The target was the bacterial nitrogen regulatory protein P-II.

Target sequence: MAEMQMVLIVCDAGVTARVTEIINEAGAPGYTVLHDATGKGESGPRENTPIWPGLNSVILCAVPADCVPNIREGLDALRKQRSARHLPLKMFVWALEEAH

Starting nanobody, numbered sequentially along the chain: QVQLQESGGGLVQAGGSLRLSCAASGSISDARLLGWYRQAPGKQRELLASISNRGRKYYADSVKDRFTISRDNAKNTVYLQINSLKPEDTAVYYCNSIYAISPFGADQYWGQGTQVTVSS

This is the structural model for those sequences.
Amino acid sequence: MAEMQMVLIVCDAGVTARVTEIINEAGAPGYTVLHDATGKGESGPRENTPIWPGLNSVILCAVPADCVPNIREGLDALRKQRSARHLPLKMFVWALEEAH
Amino acid sequence: QVQLQESGGGLVQAGGSLRLSCAASGSISDARLLGWYRQAPGKQRELLASISNRGRKYYADSVKDRFTISRDNAKNTVYLQINSLKPEDTAVYYCNSIYAISPFGADQYWGQGTQVTVSS
Repeated sequence: MAEMQMVLIVCDAGVTARVTEIINEAGAPGYTVLHDATGKGESGPRENTPIWPGLNSVILCAVPADCVPNIREGLDALRKQRSARHLPLKMFVWALEEAH
Repeated sequence: QVQLQESGGGLVQAGGSLRLSCAASGSISDARLLGWYRQAPGKQRELLASISNRGRKYYADSVKDRFTISRDNAKNTVYLQINSLKPEDTAVYYCNSIYAISPFGADQYWGQGTQVTVSS
């Protein structure tokens, strides 16, 4: 059995599709998207800015630990594609105990 | 179950190159991640490179620009080209495959390893 980690990504709603593509390209078994997220996240800091009318997306995926570097690298590349403005894009990772 | 068998290791002088191969007993086209690792005596096993089912490649900083991972799905084989070898690259090199068993879980298979020894 592979060592699993939970990856939580908070991003601008407008980049959700690109983020899920990055996750799939990294070999993730699956993911869950929580659309229209505001306010407060479970596992990390978030920007308290009510001015984002598109809101944030929260993406959760349990992945083999070896997928994490690929996801991080893909998100870093996405951040570099911004020319003048930063969109919210945060990644948090923690270890999972096998539950099933 | 998938069995993995590495080959292509050996003794090589510093600055030299080797091509490592990992033959799988079953299809690798559905593997979510294929990877190469190494472990030197007394050290933890480290991930060197990986390639996903969608073709995305990752390289550890210590080997970036010297190592290249590739796959041949028709031959069920994954390769690691290792160039500009240094004595500190001496280790047993392992291949690894990861298959999803659910949206939340995966199985992982390891080869037996192949020794790479780099002389000064």

All structures and effects described here were computed, and none was measured experimentally.

## Candidate 1: positions 56 and 102

Swapping the nanobody's arginine 56 to lysine and serine 102 to histidine was predicted to be strongly deleterious. In the starting design, Arg56 in CDR2 lay against the target's Glu25, while Ser102 in CDR3 only grazed the target's Pro29. The candidate could not be placed reliably on the target, so its contacts were unknown, and either swap could have been responsible.

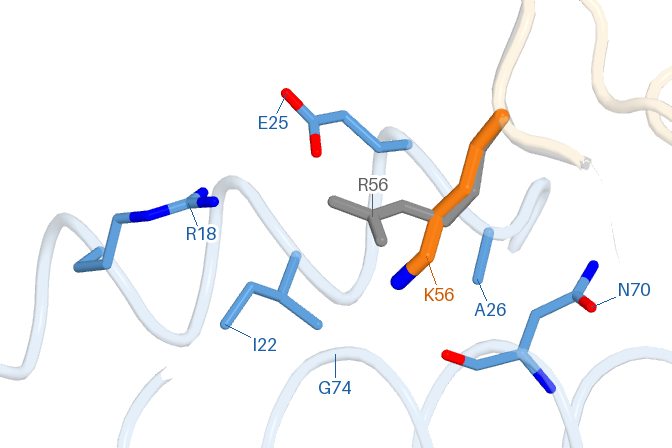
Arginine 56 (gray) to lysine (orange), overlaid on the earlier pose, with target residues including Glu25 and Asn70 in blue. Throughout, dashed lines are the polar contacts of just the one model drawn; a bond that most other predictions lack is treated as absent in the text.

## Candidate 2: position 54

Changing arginine 54 to lysine was predicted to be neutral. This CDR2 arginine had rested against the target's helical residues Asn24 and Glu25, and the lysine retained the Glu25 contact. A long, positively charged side chain of either kind apparently suited this acidic neighbor, and the contact with Asn24 seemed dispensable. The swap was not carried forward.

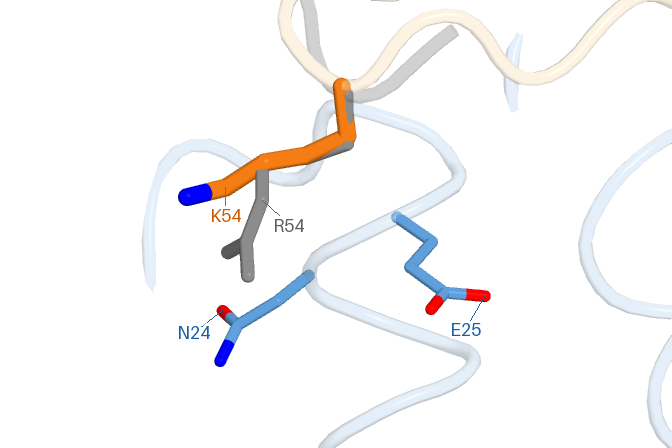
Arginine 54 to lysine, beside the target's Asn24 and Glu25.

## Candidate 3: positions 33 and 54

With leucine 33 to glutamate and arginine 54 to lysine, predicted affinity was far lower. Leu33 in CDR1 had packed against the target's Asp66 and Cys67, and no dependable binding mode emerged after the swaps. Because Lys54 alone had been neutral, Glu33 was the likely cause. It would replace a hydrophobic contact with a negative charge next to the target's acidic Asp66.

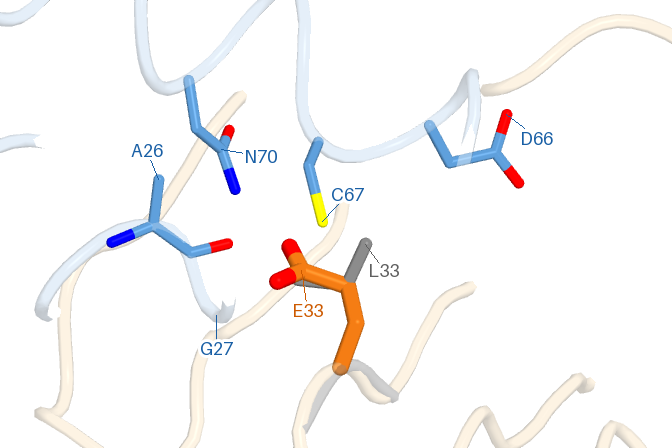
Leucine 33 to glutamate, overlaid on the earlier pose near the target's Asp66 and Cys67.

## Candidate 4: positions 52 and 54

The combination of serine 52 to asparagine and arginine 54 to serine was predicted to diminish binding greatly. Ser52 in CDR2 had hydrogen-bonded to the backbone of the target's Glu25 and sat against its Ala26. The new complex was too uncertain to interpret. Asparagine may have been too large for this close approach, and serine at 54 too short to reach the helix, but the two effects were not separated.

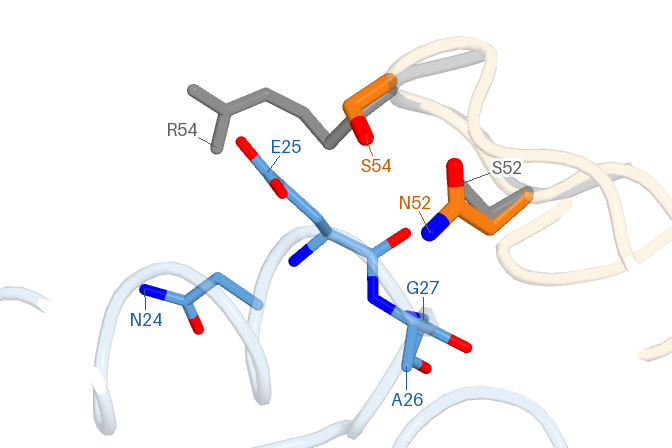
Serine 52 to asparagine and arginine 54 to serine, on the earlier pose beside target residues Asn24 to Gly27.

## Candidate 5: position 102

A candidate carrying serine 102 to aspartate was predicted to bind much more weakly. Ser102 had made only marginal contact with the target's Pro29, and the aspartate version had no reliable placement. So slight a contact did not explain so large an effect.

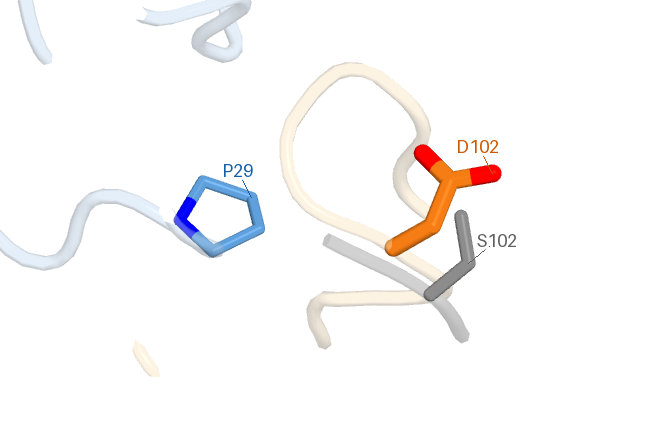
Serine 102 to aspartate, superimposed on the earlier pose next to the target's Pro29.

## Candidate 6: position 58

The swap of tyrosine 58 to isoleucine was predicted to be highly deleterious. Tyr58 in CDR2 had lain across Pro69 and Asn70 on a target helix, and without it the nanobody's position was uncertain. Aromatic rings often stack well on proline, and a shorter, branched side chain probably could not supply the same flat surface despite being hydrophobic.

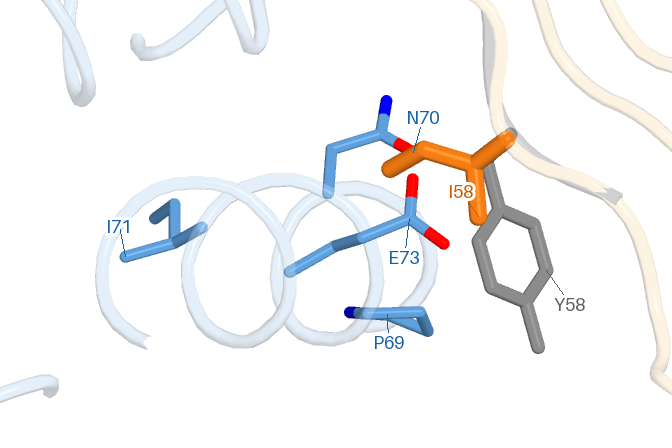
Tyrosine 58 to isoleucine, on the earlier pose with the target's Pro69, Asn70 and Glu73.

## Candidate 7: positions 58 and 103

Predicted affinity was much lower after swapping tyrosine 58 to lysine and proline 103 to arginine. The first swap removed the ring that covered the target's Pro69 and Asn70. The second altered a CDR3 residue that skimmed the target's Pro29, Gly30 and Ala62. No trustworthy complex resulted. Loss of the ring was a plausible cause given candidate 6, although neither swap was isolated here.

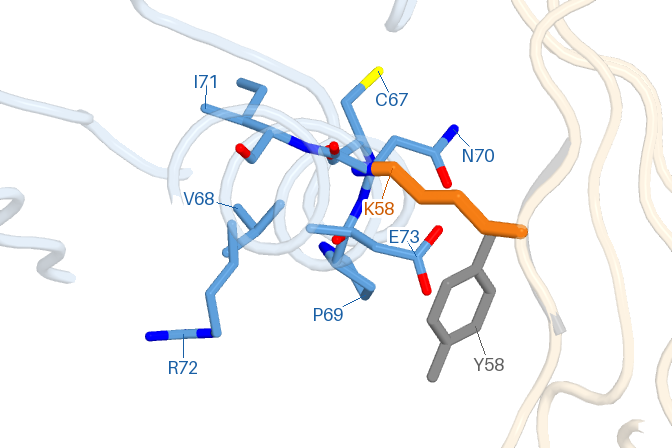
Tyrosine 58 to lysine, overlaid on the earlier pose along target residues Cys67 to Glu73.

## Candidate 8: positions 33 and 53

Together, leucine 33 to glycine and asparagine 53 to serine were predicted to diminish binding. Glycine left no side chain to meet the target's Asp66 and Cys67, whereas Asn53 in CDR2 had only brushed the target's Asn24 and Gly27. Lost packing at position 33 was a reasonable explanation, but the paired swaps and an unresolved binding mode left it unconfirmed.

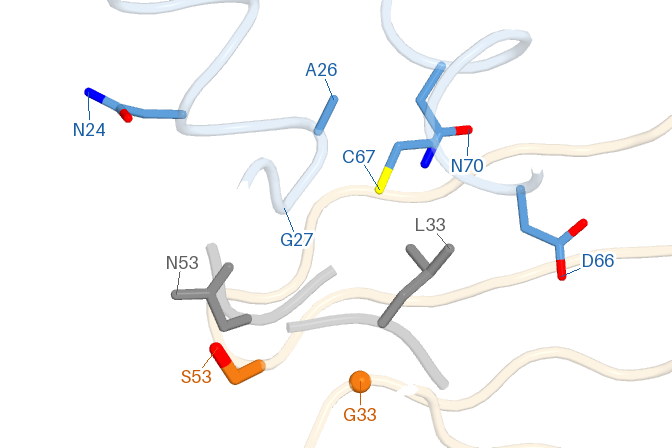
Leucine 33 to glycine and asparagine 53 to serine, on the earlier pose near the target's Asn24, Gly27, Asp66 and Cys67.

## Candidate 9: positions 52 and 56

Swapping serine 52 to aspartate and arginine 56 to asparagine was predicted to be severely deleterious. Both original residues had engaged the target's Glu25, the serine through its backbone. The candidate's contacts could not be established, but adding a negative charge and removing a positive one beside a glutamate may have made CDR2 a poorer electrostatic match.

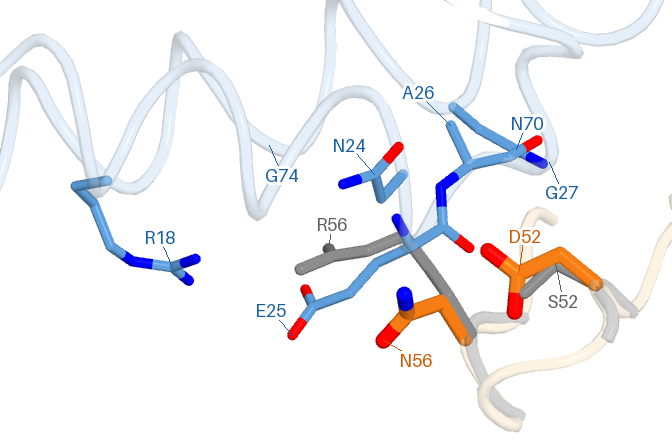
Serine 52 to aspartate and arginine 56 to asparagine, on the earlier pose with the target's Glu25, Ala26 and Asn70.

## Candidate 10: position 52

With serine 52 to arginine alone, the nanobody was predicted to bind far more weakly. No convincing arrangement replaced the serine's close fit against the target's Glu25 backbone and Ala26, even though arginine could in principle pair with a glutamate. Asparagine, aspartate and arginine differ in charge but are all larger than serine, suggesting that this position needed a small hydrogen-bonding residue.

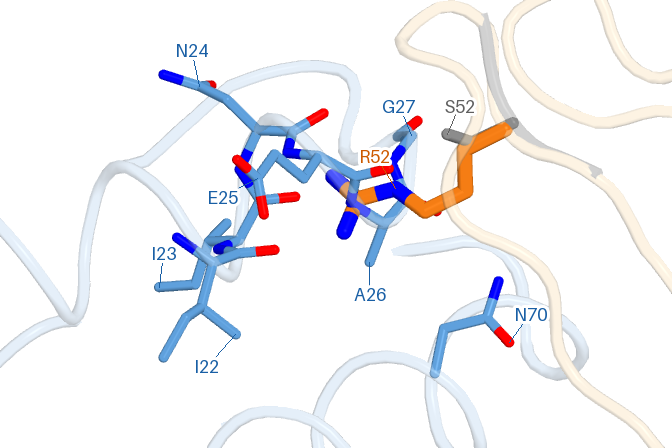
Serine 52 to arginine, superimposed on the earlier pose beside target residues Ile22 to Gly27.

## Candidate 11: position 108

Changing glutamine 108 to methionine was predicted to diminish binding sharply. Gln108 in CDR3 had leaned on Ala2 near the target's N terminus, and the methionine candidate could not be positioned with confidence. As the two side chains are similar in length, loss of the polar tip may have mattered, though the alanine contact did not explain why.

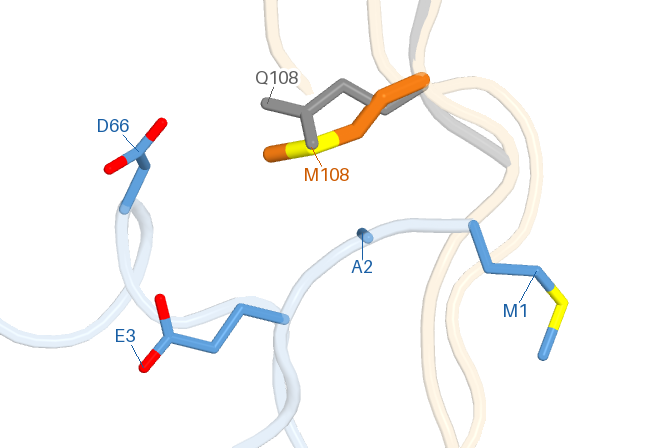
Glutamine 108 to methionine, on the earlier pose near the target's Ala2 and Asp66.

## Candidate 12: positions 54 and 58

Pairing arginine 54 to tyrosine with tyrosine 58 to arginine gave a far lower predicted affinity. The swaps removed a positive charge beside the target's Glu25 and the aromatic ring over its Pro69, leaving the bound geometry undefined. Their shares were unknown, but every candidate lacking Tyr58 had fared much worse, consistent with a need for that ring.

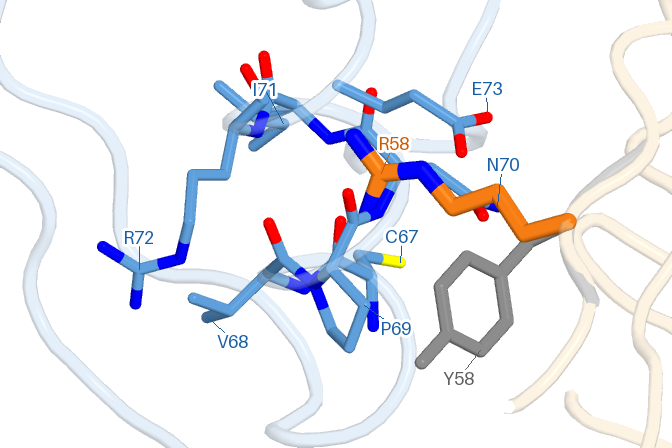
Tyrosine 58 to arginine, overlaid on the earlier pose with the target's Pro69, Asn70 and Glu73.

## Candidate 13: positions 50 and 96

The swaps serine 50 to threonine and asparagine 96 to glycine were predicted to be strongly deleterious. Ser50 in CDR2 had hydrogen-bonded to the target's Asn70, and Asn96 at the base of CDR3 had just reached the target's Asp66. No reliable contacts could be assigned afterward. Threonine's extra methyl group may have caused crowding, or glycine may have loosened the loop.

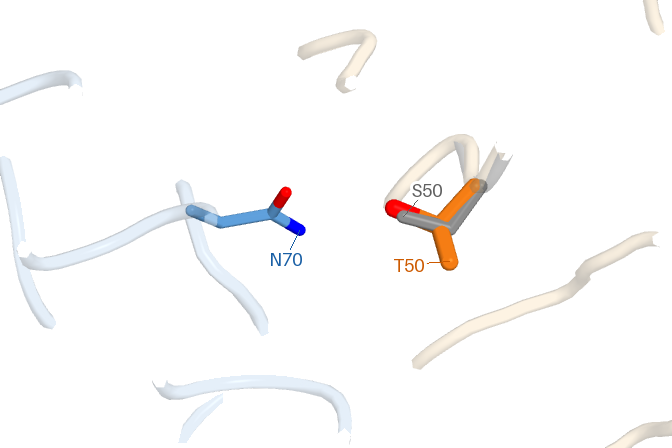
Serine 50 to threonine, on the earlier pose beside the target's Asn70.

## Candidate 14: position 33

A nanobody with leucine 33 to valine was predicted to bind much more weakly. Valine preserved hydrophobicity, but the candidate lacked a well-defined complex, perhaps because the shorter side chain could not reach the target's Asp66 and Cys67. Leucine's particular shape seemed to matter. Length alone was an incomplete explanation, since the glycine-containing candidate 8 had suffered less.

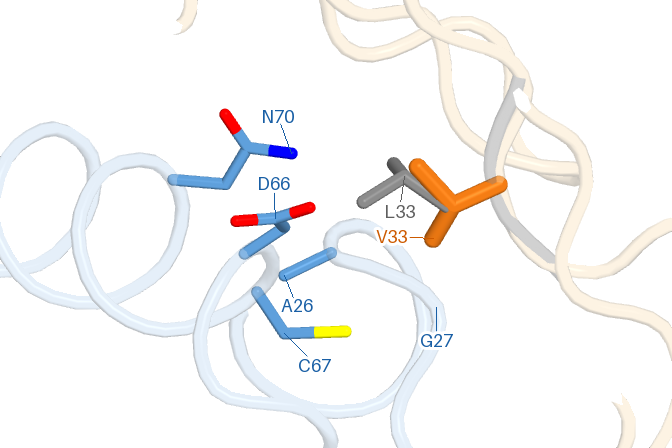
Leucine 33 to valine, superimposed on the earlier pose near the target's Asp66, Cys67 and Asn70.

## Candidate 15: position 32

Swapping arginine 32 to isoleucine was predicted to be beneficial. Arg32 in CDR1 had contacted the target's Gly27 and hydrogen-bonded to the backbone of its Ala28. Isoleucine gave up that bond, stayed against Gly27 and also reached Pro64 on a target strand. A compact hydrophobic side chain apparently suited this nonpolar patch better than a flexible, charged one. This candidate replaced the starting nanobody as the best design so far.

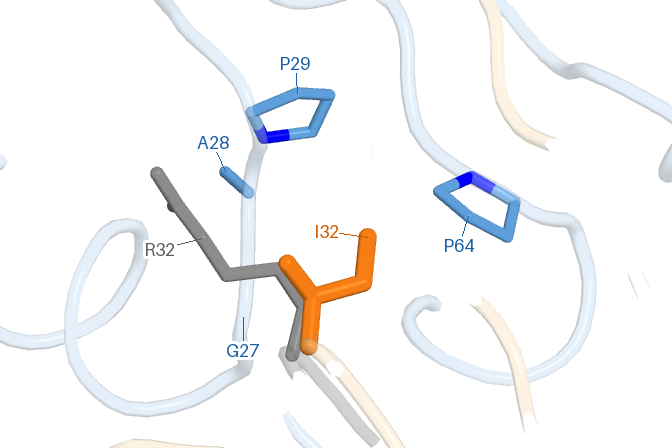
Arginine 32 to isoleucine, with the target's Gly27, Ala28, Pro29 and Pro64.

## Candidate 16: positions 105 and 107

Adding glycine 105 to serine and aspartate 107 to asparagine to the Ile32 design was predicted to boost binding. Both CDR3 positions touched the target's N-terminal segment only lightly. Ser105 grazed the target's Met1 as well as the Met4 that glycine had approached, while Asn107, like the aspartate, skimmed its Met1 and Ala2.

These contacts did not account for the gain, which might have reflected a less flexible loop or the removal of a negative charge. Both swaps were kept in the best design so far.

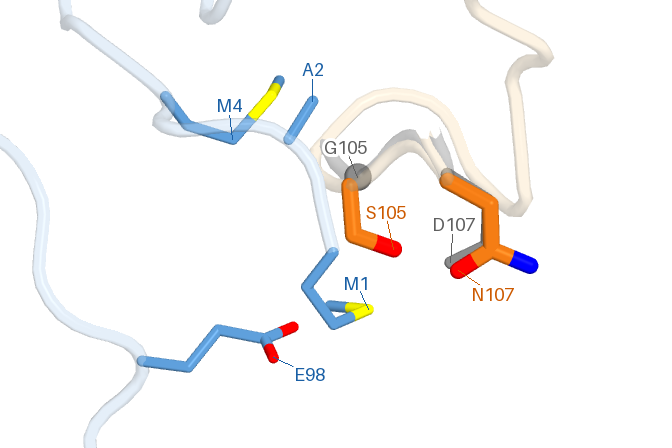
Glycine 105 to serine and aspartate 107 to asparagine, with the target's Met1, Ala2, Met4 and Glu98.

## Candidate 17: positions 103 and 108

With proline 103 to arginine and glutamine 108 to lysine, the nanobody was predicted to bind more tightly than the best design so far. Lys108 preserved the contact with the target's Ala2 and added a salt bridge to its Asp66. That aspartate also gained a hydrogen bond from the nanobody's Asn96 and packing from Ile98, while losing its packing against the nanobody's Tyr37. Arg103 remained peripheral, brushing the target's Tyr31 and Thr32 in addition to Pro29, Gly30 and Ala62.

The salt bridge offered a plausible explanation, and with the methionine result it suggested that position 108 favored a polar tip. Neither swap was tested alone, however, and both were retained.

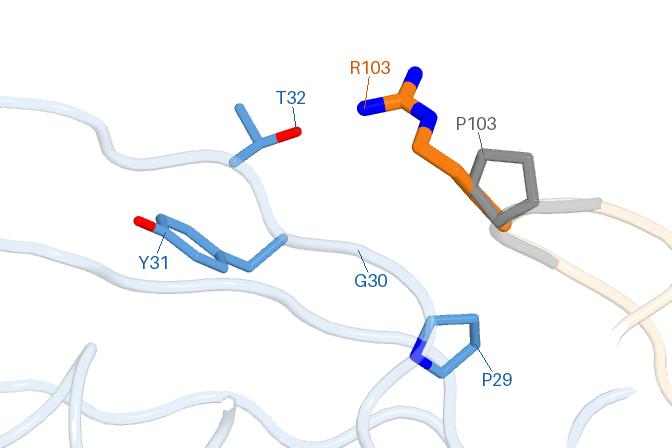
Proline 103 to arginine, beside target residues Pro29 to Thr32.

## Final design and target preferences

Candidate 17 was the best overall, with a confidently modelled interface and a predicted affinity far higher than that of the starting nanobody. It carried arginine 32 to isoleucine, proline 103 to arginine, glycine 105 to serine, aspartate 107 to asparagine and glutamine 108 to lysine.

Final sequence: QVQLQESGGGLVQAGGSLRLSCAASGSISDAILLGWYRQAPGKQRELLASISNRGRKYYADSVKDRFTISRDNAKNTVYLQINSLKPEDTAVYYCNSIYAISRFSANKYWGQGTQVTVSS

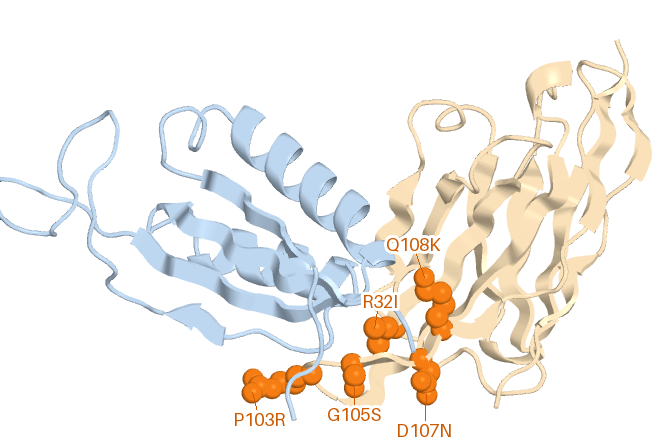
The final complex, with the target in pale blue, the nanobody in pale orange and side chains that differ from the start as orange spheres.

The predictions favored a binder that met the target's acidic residues with positive or hydrogen-bonding side chains. In the final model, the target's Asp66 formed a salt bridge with the nanobody's Lys108 and hydrogen bonds with its Tyr37 and Asn96. The target's Glu73 paired with framework Lys64. The target's Glu25 lay against the nanobody's Arg54 and Arg56, with a small Ser52 bonded to its backbone, and lysine had served about equally well at 54.

Close packing was also favored: a hydrophobic Ile32 and Ile98 on the target's Pro64, Leu33 on its Asp66 and Cys67, and an aromatic Tyr58 over its Pro69 and Asn70. CDR3 held the target's N terminus through a backbone hydrogen bond from the nanobody's Ala106 to the target's Ala2.

The predictions disfavored shortening or charging the nanobody's Leu33, enlarging Ser52, removing the Tyr58 ring, and placing methionine at 108 or aspartate at 102. Swaps at nanobody positions 50, 53, 56 and 96 appeared only in deleterious pairs, so their individual tolerances remained uncertain.